# Substitutions in a minibinder against a lytic transglycosylase domain-containing protein

The target is a lytic transglycosylase domain-containing protein from Gammaproteobacteria.

Target sequence: MDMQQRLAHFLADPAERLDLLTRVHQQASELNLPPELVLSVIEVESTFDRYAISRVGAQGLMQVMPFWKDEIGRGDDNLTDTPTNLRYGCHILRFYLDREHQNLNRALAAYNGSSGSLRYPNKVRAAWENHWRTAPLDW

Starting binder sequence: EPLSADDVEQLREAARRAPPDVTITALGRTMTLAAFFRLLVGNASLVAGTFEERDDDDPIFRFTEATARRLFR

Folding the sequences together gives this model.
Amino acid sequence: MDMQQRLAHFLADPAERLDLLTRVHQQASELNLPPELVLSVIEVESTFDRYAISRVGAQGLMQVMPFWKDEIGRGDDNLTDTPTNLRYGCHILRFYLDREHQNLNRALAAYNGSSGSLRYPNKVRAAWENHWRTAPLDW
Amino acid sequence: EPLSADDVEQLREAARRAPPDVTITALGRTMTLAAFFRLLVGNASLVAGTFEERDDDDPIFRFTEATARRLFR
């Protein structure tokens, strides 16, 4: 199935869909992440709404906490800006994958701040299996 | 499209519960998360968006492009 068609369930504007897919593939490729995993995280975190703000301040497509601006960016970065949010989220996901020795469940739990629970990893893997995979999952 | 009374109450609660050292940066201005949520409450007639439950008790506020352009201009 075409990723444009899959994404249409979340984003009505074709130009917005193309821009998002292009940026996801670019960031995922640069960081050696499966683009399908990144799309799955975006779905679970924000349902593809770049103006999503949690009660505790997680922002945008990948629900990035602003303290990451001090760690890997600049204090005046706008975390509701799509290229900026994807850069942060993909770097954070890569950081946790590396820290957890490529164990996907532990990395996803850490990403979400719920280490020791499979609730969040199961949601991401379900999104991946049901919406975004293009081949059988081997993670 | 305007915030419901329930959404306004969720924003007030979010402002009360916001961690005091968490900030959001928009349009070259930095404000606390609490101040941001209070800004939304004070502009409730102009804000289009809604709170949704995400995970058990972790609500997320989603606002429209038009609201974003007004707030982050």

Every structure and binding outcome described here was predicted by computation rather than measured.

## The binder's fourth strand and third helix

The first trial made the substitution F63Q, and the modelled interface deteriorated sharply from the baseline, which was the starting design. Phe63, in the binder's fourth strand, had only grazed the target's Tyr51 and Ile53, yet with glutamine there the binder could not be placed reliably. Such light contact hardly explained the loss, so the ring may also have supported the binder's own fold.

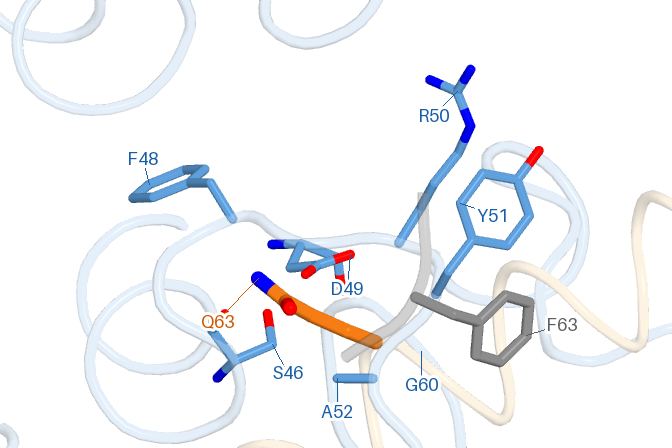
F63Q overlaid on the earlier pose near the target's Arg50, Tyr51 and Ala52, with the old side chain gray, the new one orange and target residues blue. Dashes in these pictures mark polar contacts in a single prediction; the discussion ignores those that don't recur across predictions.

F61H, in the same strand, came out far behind in the prediction. The binder's Phe61 had formed a backbone-to-backbone hydrogen bond with the target's Ile53, the kind that pairs two strands. Histidine has the same backbone atoms, but no dependable complex emerged. Its smaller, more polar ring perhaps held the strand in position less well.

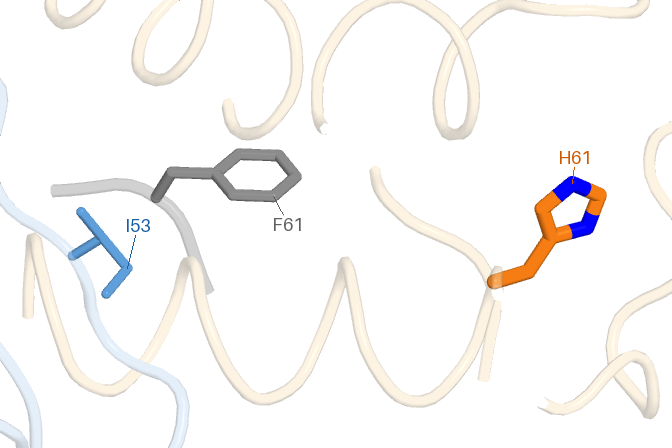
F61H overlaid on the earlier pose, beside the target's Ile53.

The charge reversal E65R, in the third helix, left predicted binding about the same and was not kept. The binder's Glu65 had formed a salt bridge with the target's Arg50, whereas arginine paired with the target's Glu16. The binder's Arg54 also lost its salt bridge to the target's Glu45. Position 65 apparently tolerated either charge because each had a partner within reach.

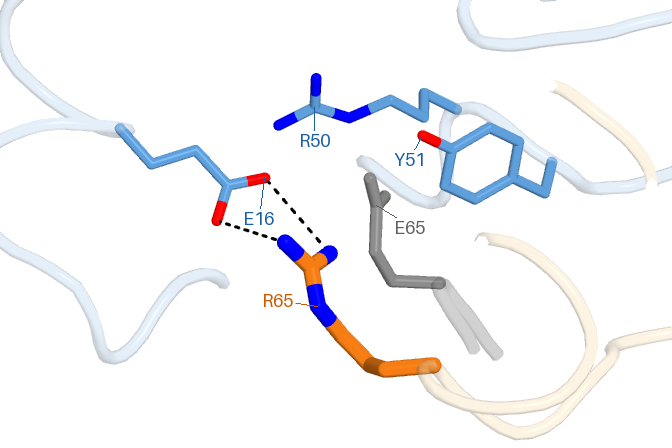
E65R with the target's Glu16, Arg50 and Tyr51.

## The helices and the target's Tyr51 to Gly57

With L33E, the binder was predicted to bind far more weakly. Leu33, in its second helix, had rested against the target's Val56 and Gly57, and the glutamate variant found no convincing placement. Neither target residue has a side chain that can offset a charge, so burying a carboxylate there was probably costly.

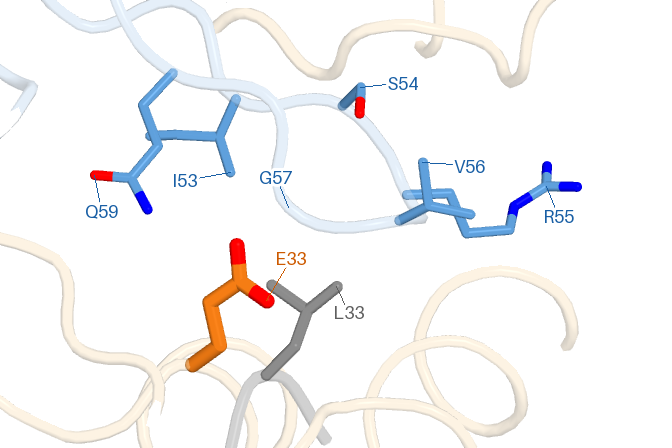
L33E facing the target's Ile53 to Gly57 and Gln59.

R17Y, in the first helix, was expected to enhance affinity and became the new baseline. The binder's Arg17 had sat close to the target's Arg55, putting two positive charges together. Tyrosine made no lasting contact with the target, so the benefit plausibly came from relieving repulsion. Elsewhere, the binder's Asp58 settled against the target's Val56, although its Asp57 approached the like-charged target Glu45 and its Arg54 lost the salt bridge to that glutamate.

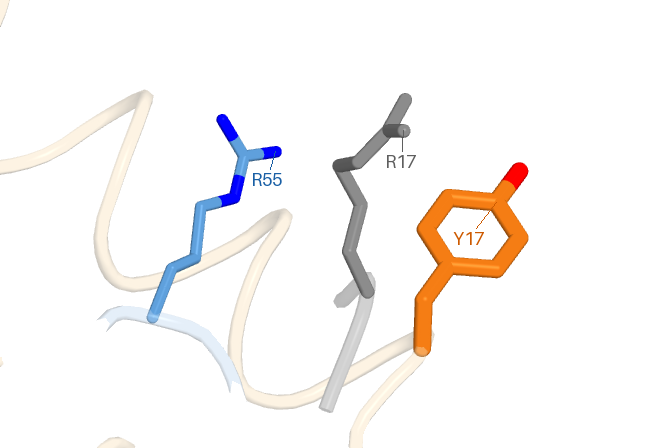
R17Y near the target's Arg55.

A68V, in the third helix, was expected to hurt binding badly. Both alanine and valine touched the target's Tyr51. The binder gained contacts with that tyrosine through Phe63 and Glu65, and with the target's Val56 through Pro19, while its Phe72 left the target's Tyr51 and Thr80. These exchanges gave no clear explanation, though branched valine is bulkier than alanine and less suited to a helix.

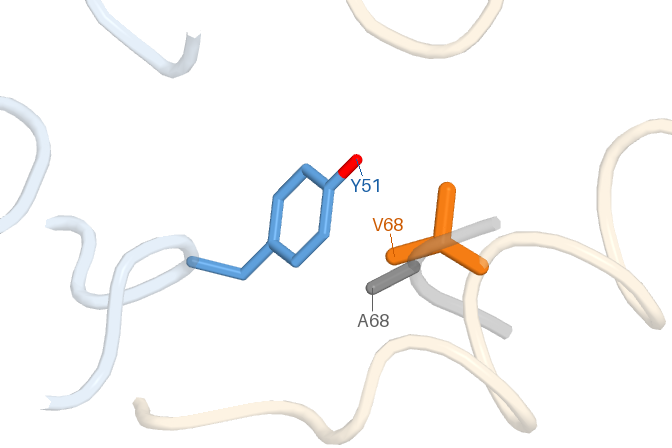
A68V against the target's Tyr51.

L33M and F72S were tried together, and the modelled interface improved, so both entered the baseline. The binder's Met33 kept leucine's contact with the target's Gly57 but not with Val56. In the binder's terminal loop, Phe72 had lain against the target's Tyr51, Ile53 and Thr80, whereas serine had no steady partner.

Meanwhile, the binder's Phe36 reached the target's Ile53 and its Pro19 met Val56. Its Thr25 traded contact with the target's Asn78 for a hydrogen bond to Lys69. Removing a large ring may have let the binder seat differently, but this trial alone could not assign credit to either substitution.

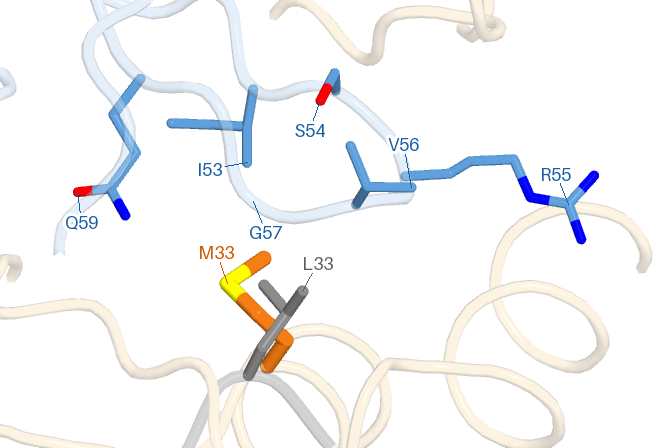
L33M beside the target's Ile53 to Gly57 and Gln59.

## The binder's loops and first helix

V22T came out a long way behind the baseline in the prediction. Threonine resembles valine in shape, and this binder loop position still touched the target's Pro66. However, the hydrogen bond to the target's Lys69 shifted from the binder's Thr25 to Thr23, while Thr25 engaged the target's Asp77 and Asn78. The binder's Pro19 and Arg62 lost their packing with the target's Val56 and Asp49, respectively. A hydroxyl probably suited the nonpolar proline ring less well than a methyl group had.

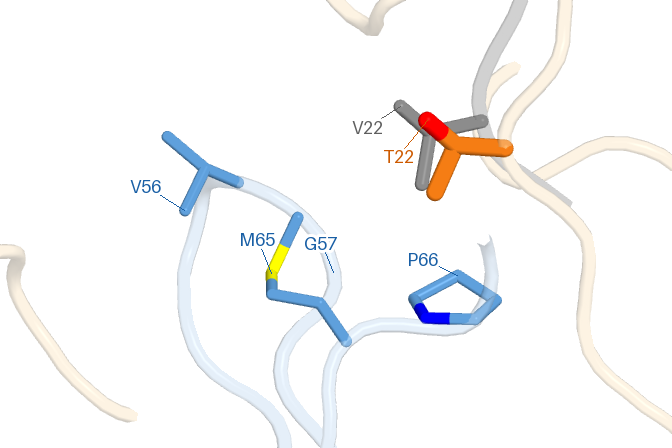
V22T with the target's Val56, Gly57, Met65 and Pro66.

The paired substitutions E13F and A14P, in the first helix, were expected to reduce affinity greatly. The binder's Glu13 had only brushed the target's Arg55, while Ala14 had nestled against it. With both replaced, the binder's position became uncertain. Proline can disrupt a helix, and phenylalanine removed a negative charge near the arginine, but their effects could not be separated.

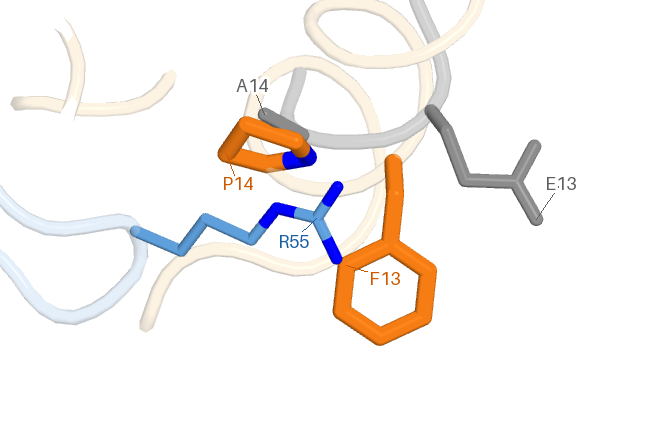
E13F and A14P near the target's Arg55.

For I60N, at the start of the fourth strand, the prediction was much weaker binding. The binder's Ile60 had fitted against the target's Ala52 and Ile53, and the asparagine variant yielded no trustworthy arrangement. A polar amide was likely a poor replacement on this hydrophobic patch, where it would shed water without an obvious side-chain partner.

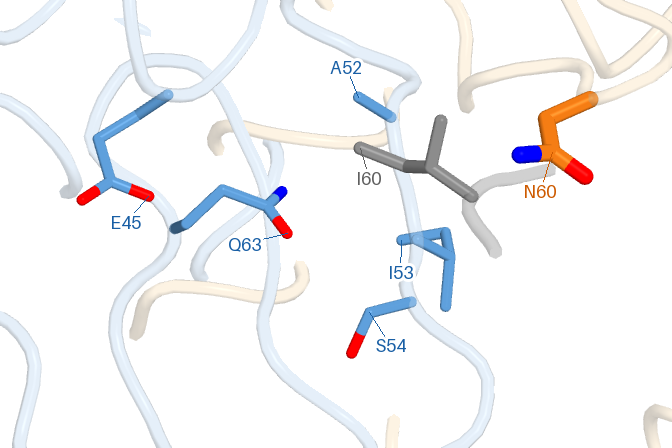
I60N overlaid on the earlier pose, with the target's Glu45, Ala52, Ile53, Ser54 and Gln63.

V22R made the modelled interface deteriorate markedly. The binder's new arginine kept valine's contact with the target's Pro66, reached Met65 and hydrogen-bonded to the backbone of Val56. Extra contacts thus did not mean a better design. Together with the threonine result, this suggested that the site preferred a compact, nonpolar side chain.

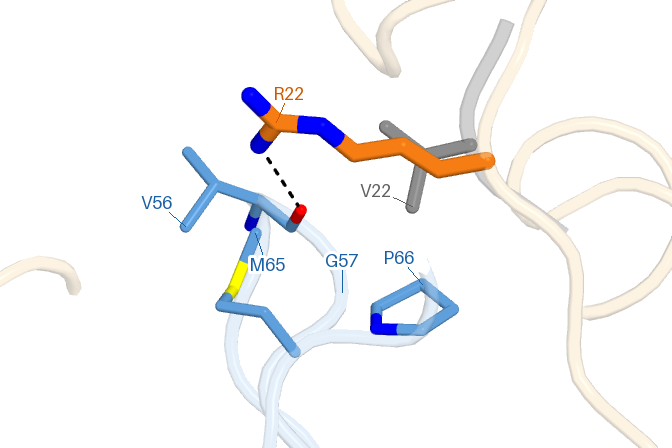
V22R among the target's Val56, Gly57, Met65 and Pro66.

D58F, in the loop before the fourth strand, was expected to hurt considerably. Phenylalanine touched the target's Val56, as aspartate had. Farther along, though, the binder's Phe63 lost both its backbone hydrogen bond and its packing with the target's Tyr51, and its Thr25 lost the bond to Lys69. New contacts, from the binder's Asp57 to the target's Asn112 and from Thr25 to Asn78, evidently did not compensate. The bulky ring may have displaced the loop and the adjoining strand.

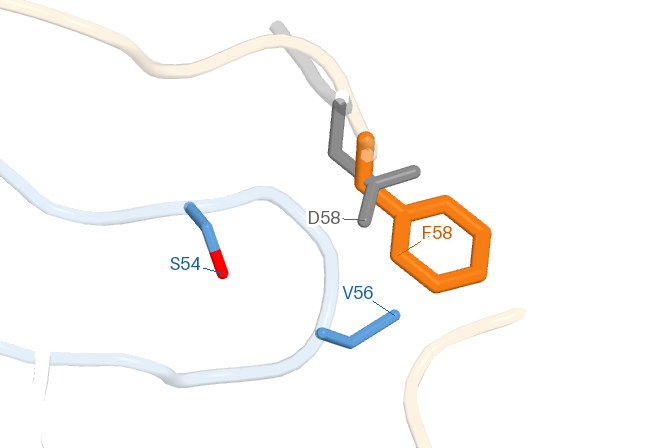
D58F beside the target's Ser54 and Val56.

D56H, in the same loop, also fell far behind in the prediction. The binder's Asp56 had formed salt bridges with Arg119 and Lys123 on a target helix. Histidine, usually neutral, still touched Arg119 but made neither bridge. The binder's Pro59 and Phe63 also lost backbone hydrogen bonds to the target's Arg55 and Tyr51, despite gains such as a restored bridge from the binder's Arg54 to the target's Glu45. The negative charge seemed to anchor the loop and help align the strand.

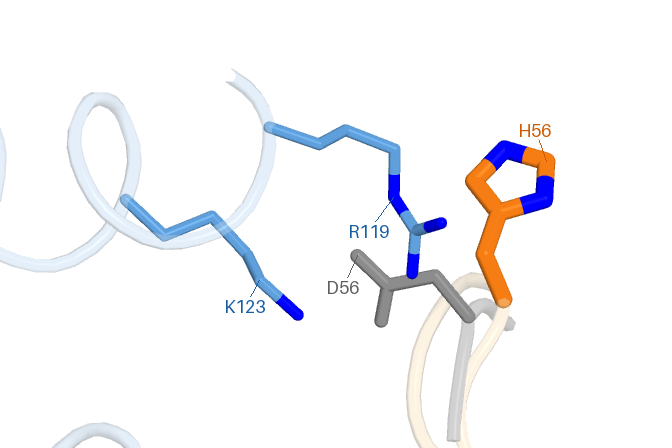
D56H with the target's Arg119 and Lys123.

## The strands and the second helix

The F61W variant was predicted to bind much more weakly. Tryptophan preserved the backbone bond to the target's Ile53 and added side-chain contact with it, while the binder's Ser72 gained a hydrogen bond to the target's Tyr51. However, the binder's Phe63 lost its backbone bond to that tyrosine, Glu65 no longer lay against it, and Arg62 lost its packing with the target's Asp49. Since histidine had also fared poorly, position 61 appeared to need phenylalanine's particular size and nonpolar character.

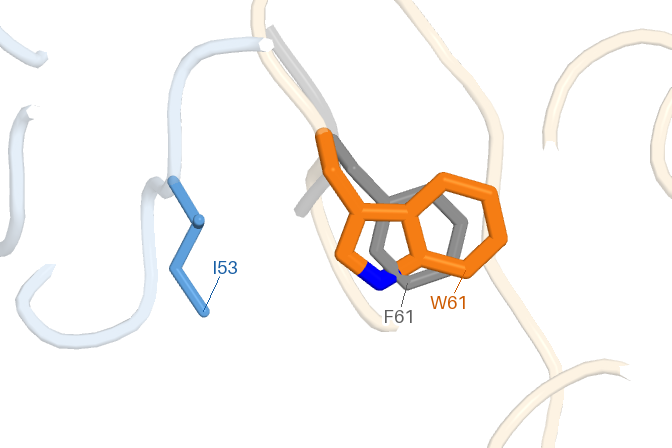
F61W next to the target's Ile53.

Combining T23V and R62H made no appreciable difference to predicted affinity, and the baseline stood. In the binder's first strand, Val23 kept threonine's backbone hydrogen bond to the target's Gln59. The binder's Arg62 had hydrogen-bonded to the target's Thr47 and the backbone of Ser46, and formed a salt bridge with Asp49. Histidine engaged only Asp49, by packing and a hydrogen bond. The arginine's wider network looked dispensable in this pairing, though new contacts from the binder's Phe63 to the target's Ile53 and from Thr25 to Asn78 may have offset its loss.

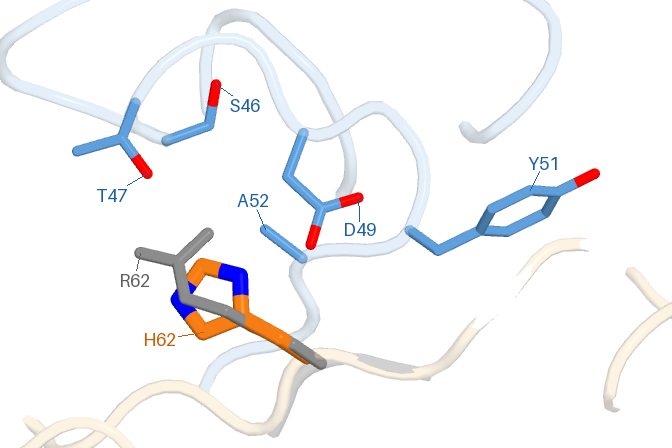
R62H near the target's Ser46, Thr47, Asp49, Tyr51 and Ala52.

F37V, in the second helix, was expected to reduce affinity severely. The binder's Phe37 had lain against the target's Arg55, and with valine no well-defined complex was obtained. An aromatic face can interact favorably with arginine's flat, charged end, which a short branched side chain probably could not reach.

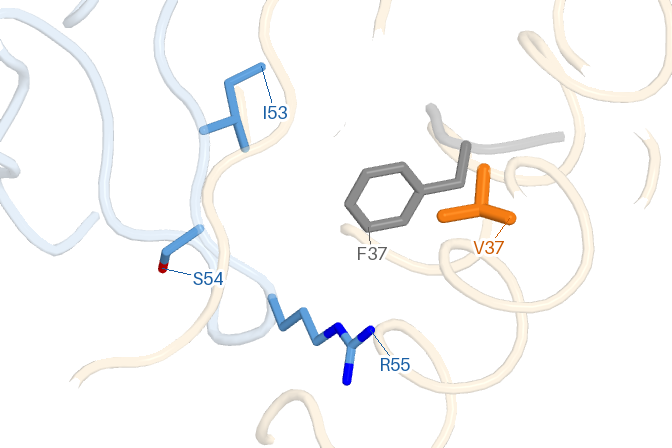
F37V facing the target's Ile53, Ser54 and Arg55.

The reversion M33L came out about level in the prediction, so methionine stayed. The binder's Leu33 again touched the target's Val56 as well as Gly57, and its Phe37 and Thr25 picked up the target's Ile53 and Asn78, respectively. Either hydrophobic side chain apparently served, unlike glutamate. Because this variant retained Ser72, it also pointed to F72S as the likelier source of the earlier paired gain.

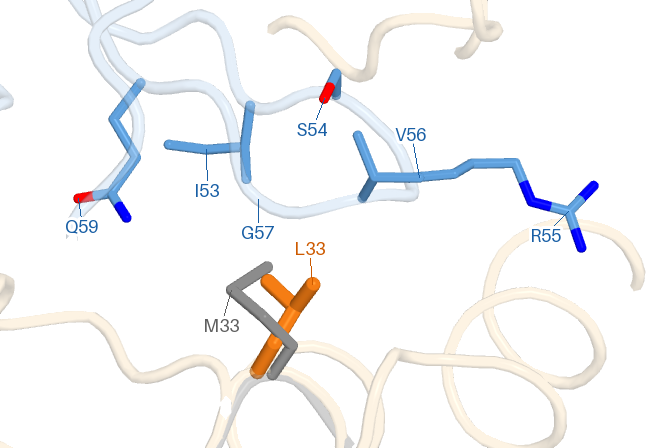
M33L beside the target's Ile53 to Gly57 and Gln59.

When I24N and F36N were introduced together, the modelled interface deteriorated drastically. The binder's Ile24, in the first strand, had contacted the target's Ile53 and Gln59, and its Phe36, in the second helix, had also covered Ile53. The double variant had no reliable binding position. Losing hydrophobic cover around Ile53 was a plausible cause, though neither substitution was tested alone.

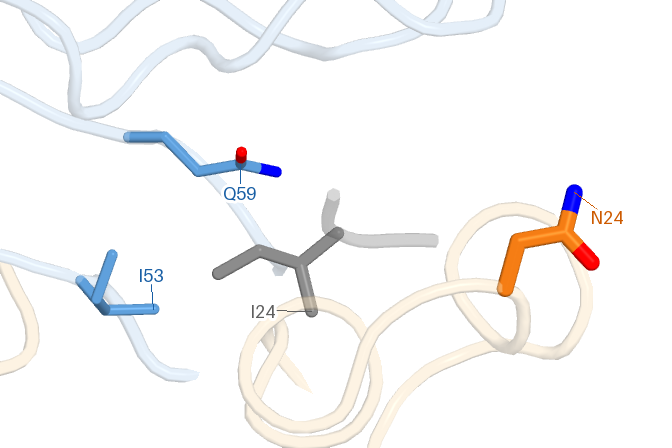
I24N overlaid on the earlier pose, with the target's Ile53 and Gln59.

F63R was predicted to weaken binding greatly. In this baseline, the binder's Phe63 lay against the target's Tyr51 and shared a backbone hydrogen bond with it, and arginine left the binder without a credible placement. As with glutamine, a flexible polar side chain apparently could not replace the ring, whether against the target or within the binder's fold.

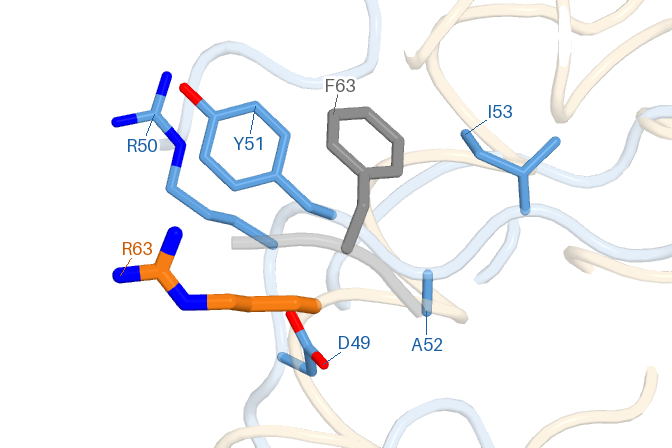
F63R overlaid on the earlier pose, alongside the target's Asp49 to Ile53.

## The whole interface

The best design carried R17Y, L33M and F72S. It came out far ahead of the starting design in the prediction, with a confidently modelled interface.

Final binder sequence: EPLSADDVEQLREAARYAPPDVTITALGRTMTMAAFFRLLVGNASLVAGTFEERDDDDPIFRFTEATARRLSR

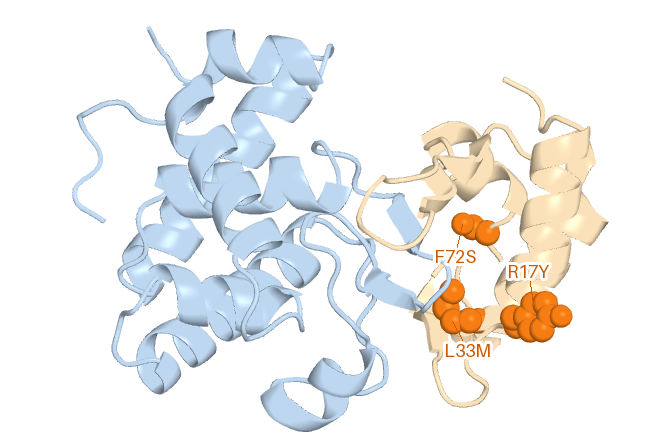
The final complex, with the target pale blue, the binder pale orange and side chains that differ from the start as orange spheres.

The predictions favored a binder whose residues 59 to 63 ran along the target's Tyr51 to Arg55, held by backbone hydrogen bonds. That stretch did best with hydrophobic Ile60 and phenylalanine at 61 and 63. Around it, the models preferred nonpolar cover for the target's Ile53 from binder positions 24 and 36, which were tested only together, and leucine or methionine at 33 beside the target's Gly57. They also favored aromatic Phe37 against the target's Arg55, compact Val22 against its Pro66 and small Ala68 against its Tyr51.

Among the binder's charges, the clearest predicted need was acidic Asp56, facing the target's Arg119 and Lys123, while positions 62 and 65 appeared more tolerant. Small Ser72 seemed preferable to phenylalanine. The predictions argued against a positive charge at binder position 17 near the target's Arg55, polar side chains on the hydrophobic patches, and added bulk at 58, 61 or 68, even when a substitution created new contacts.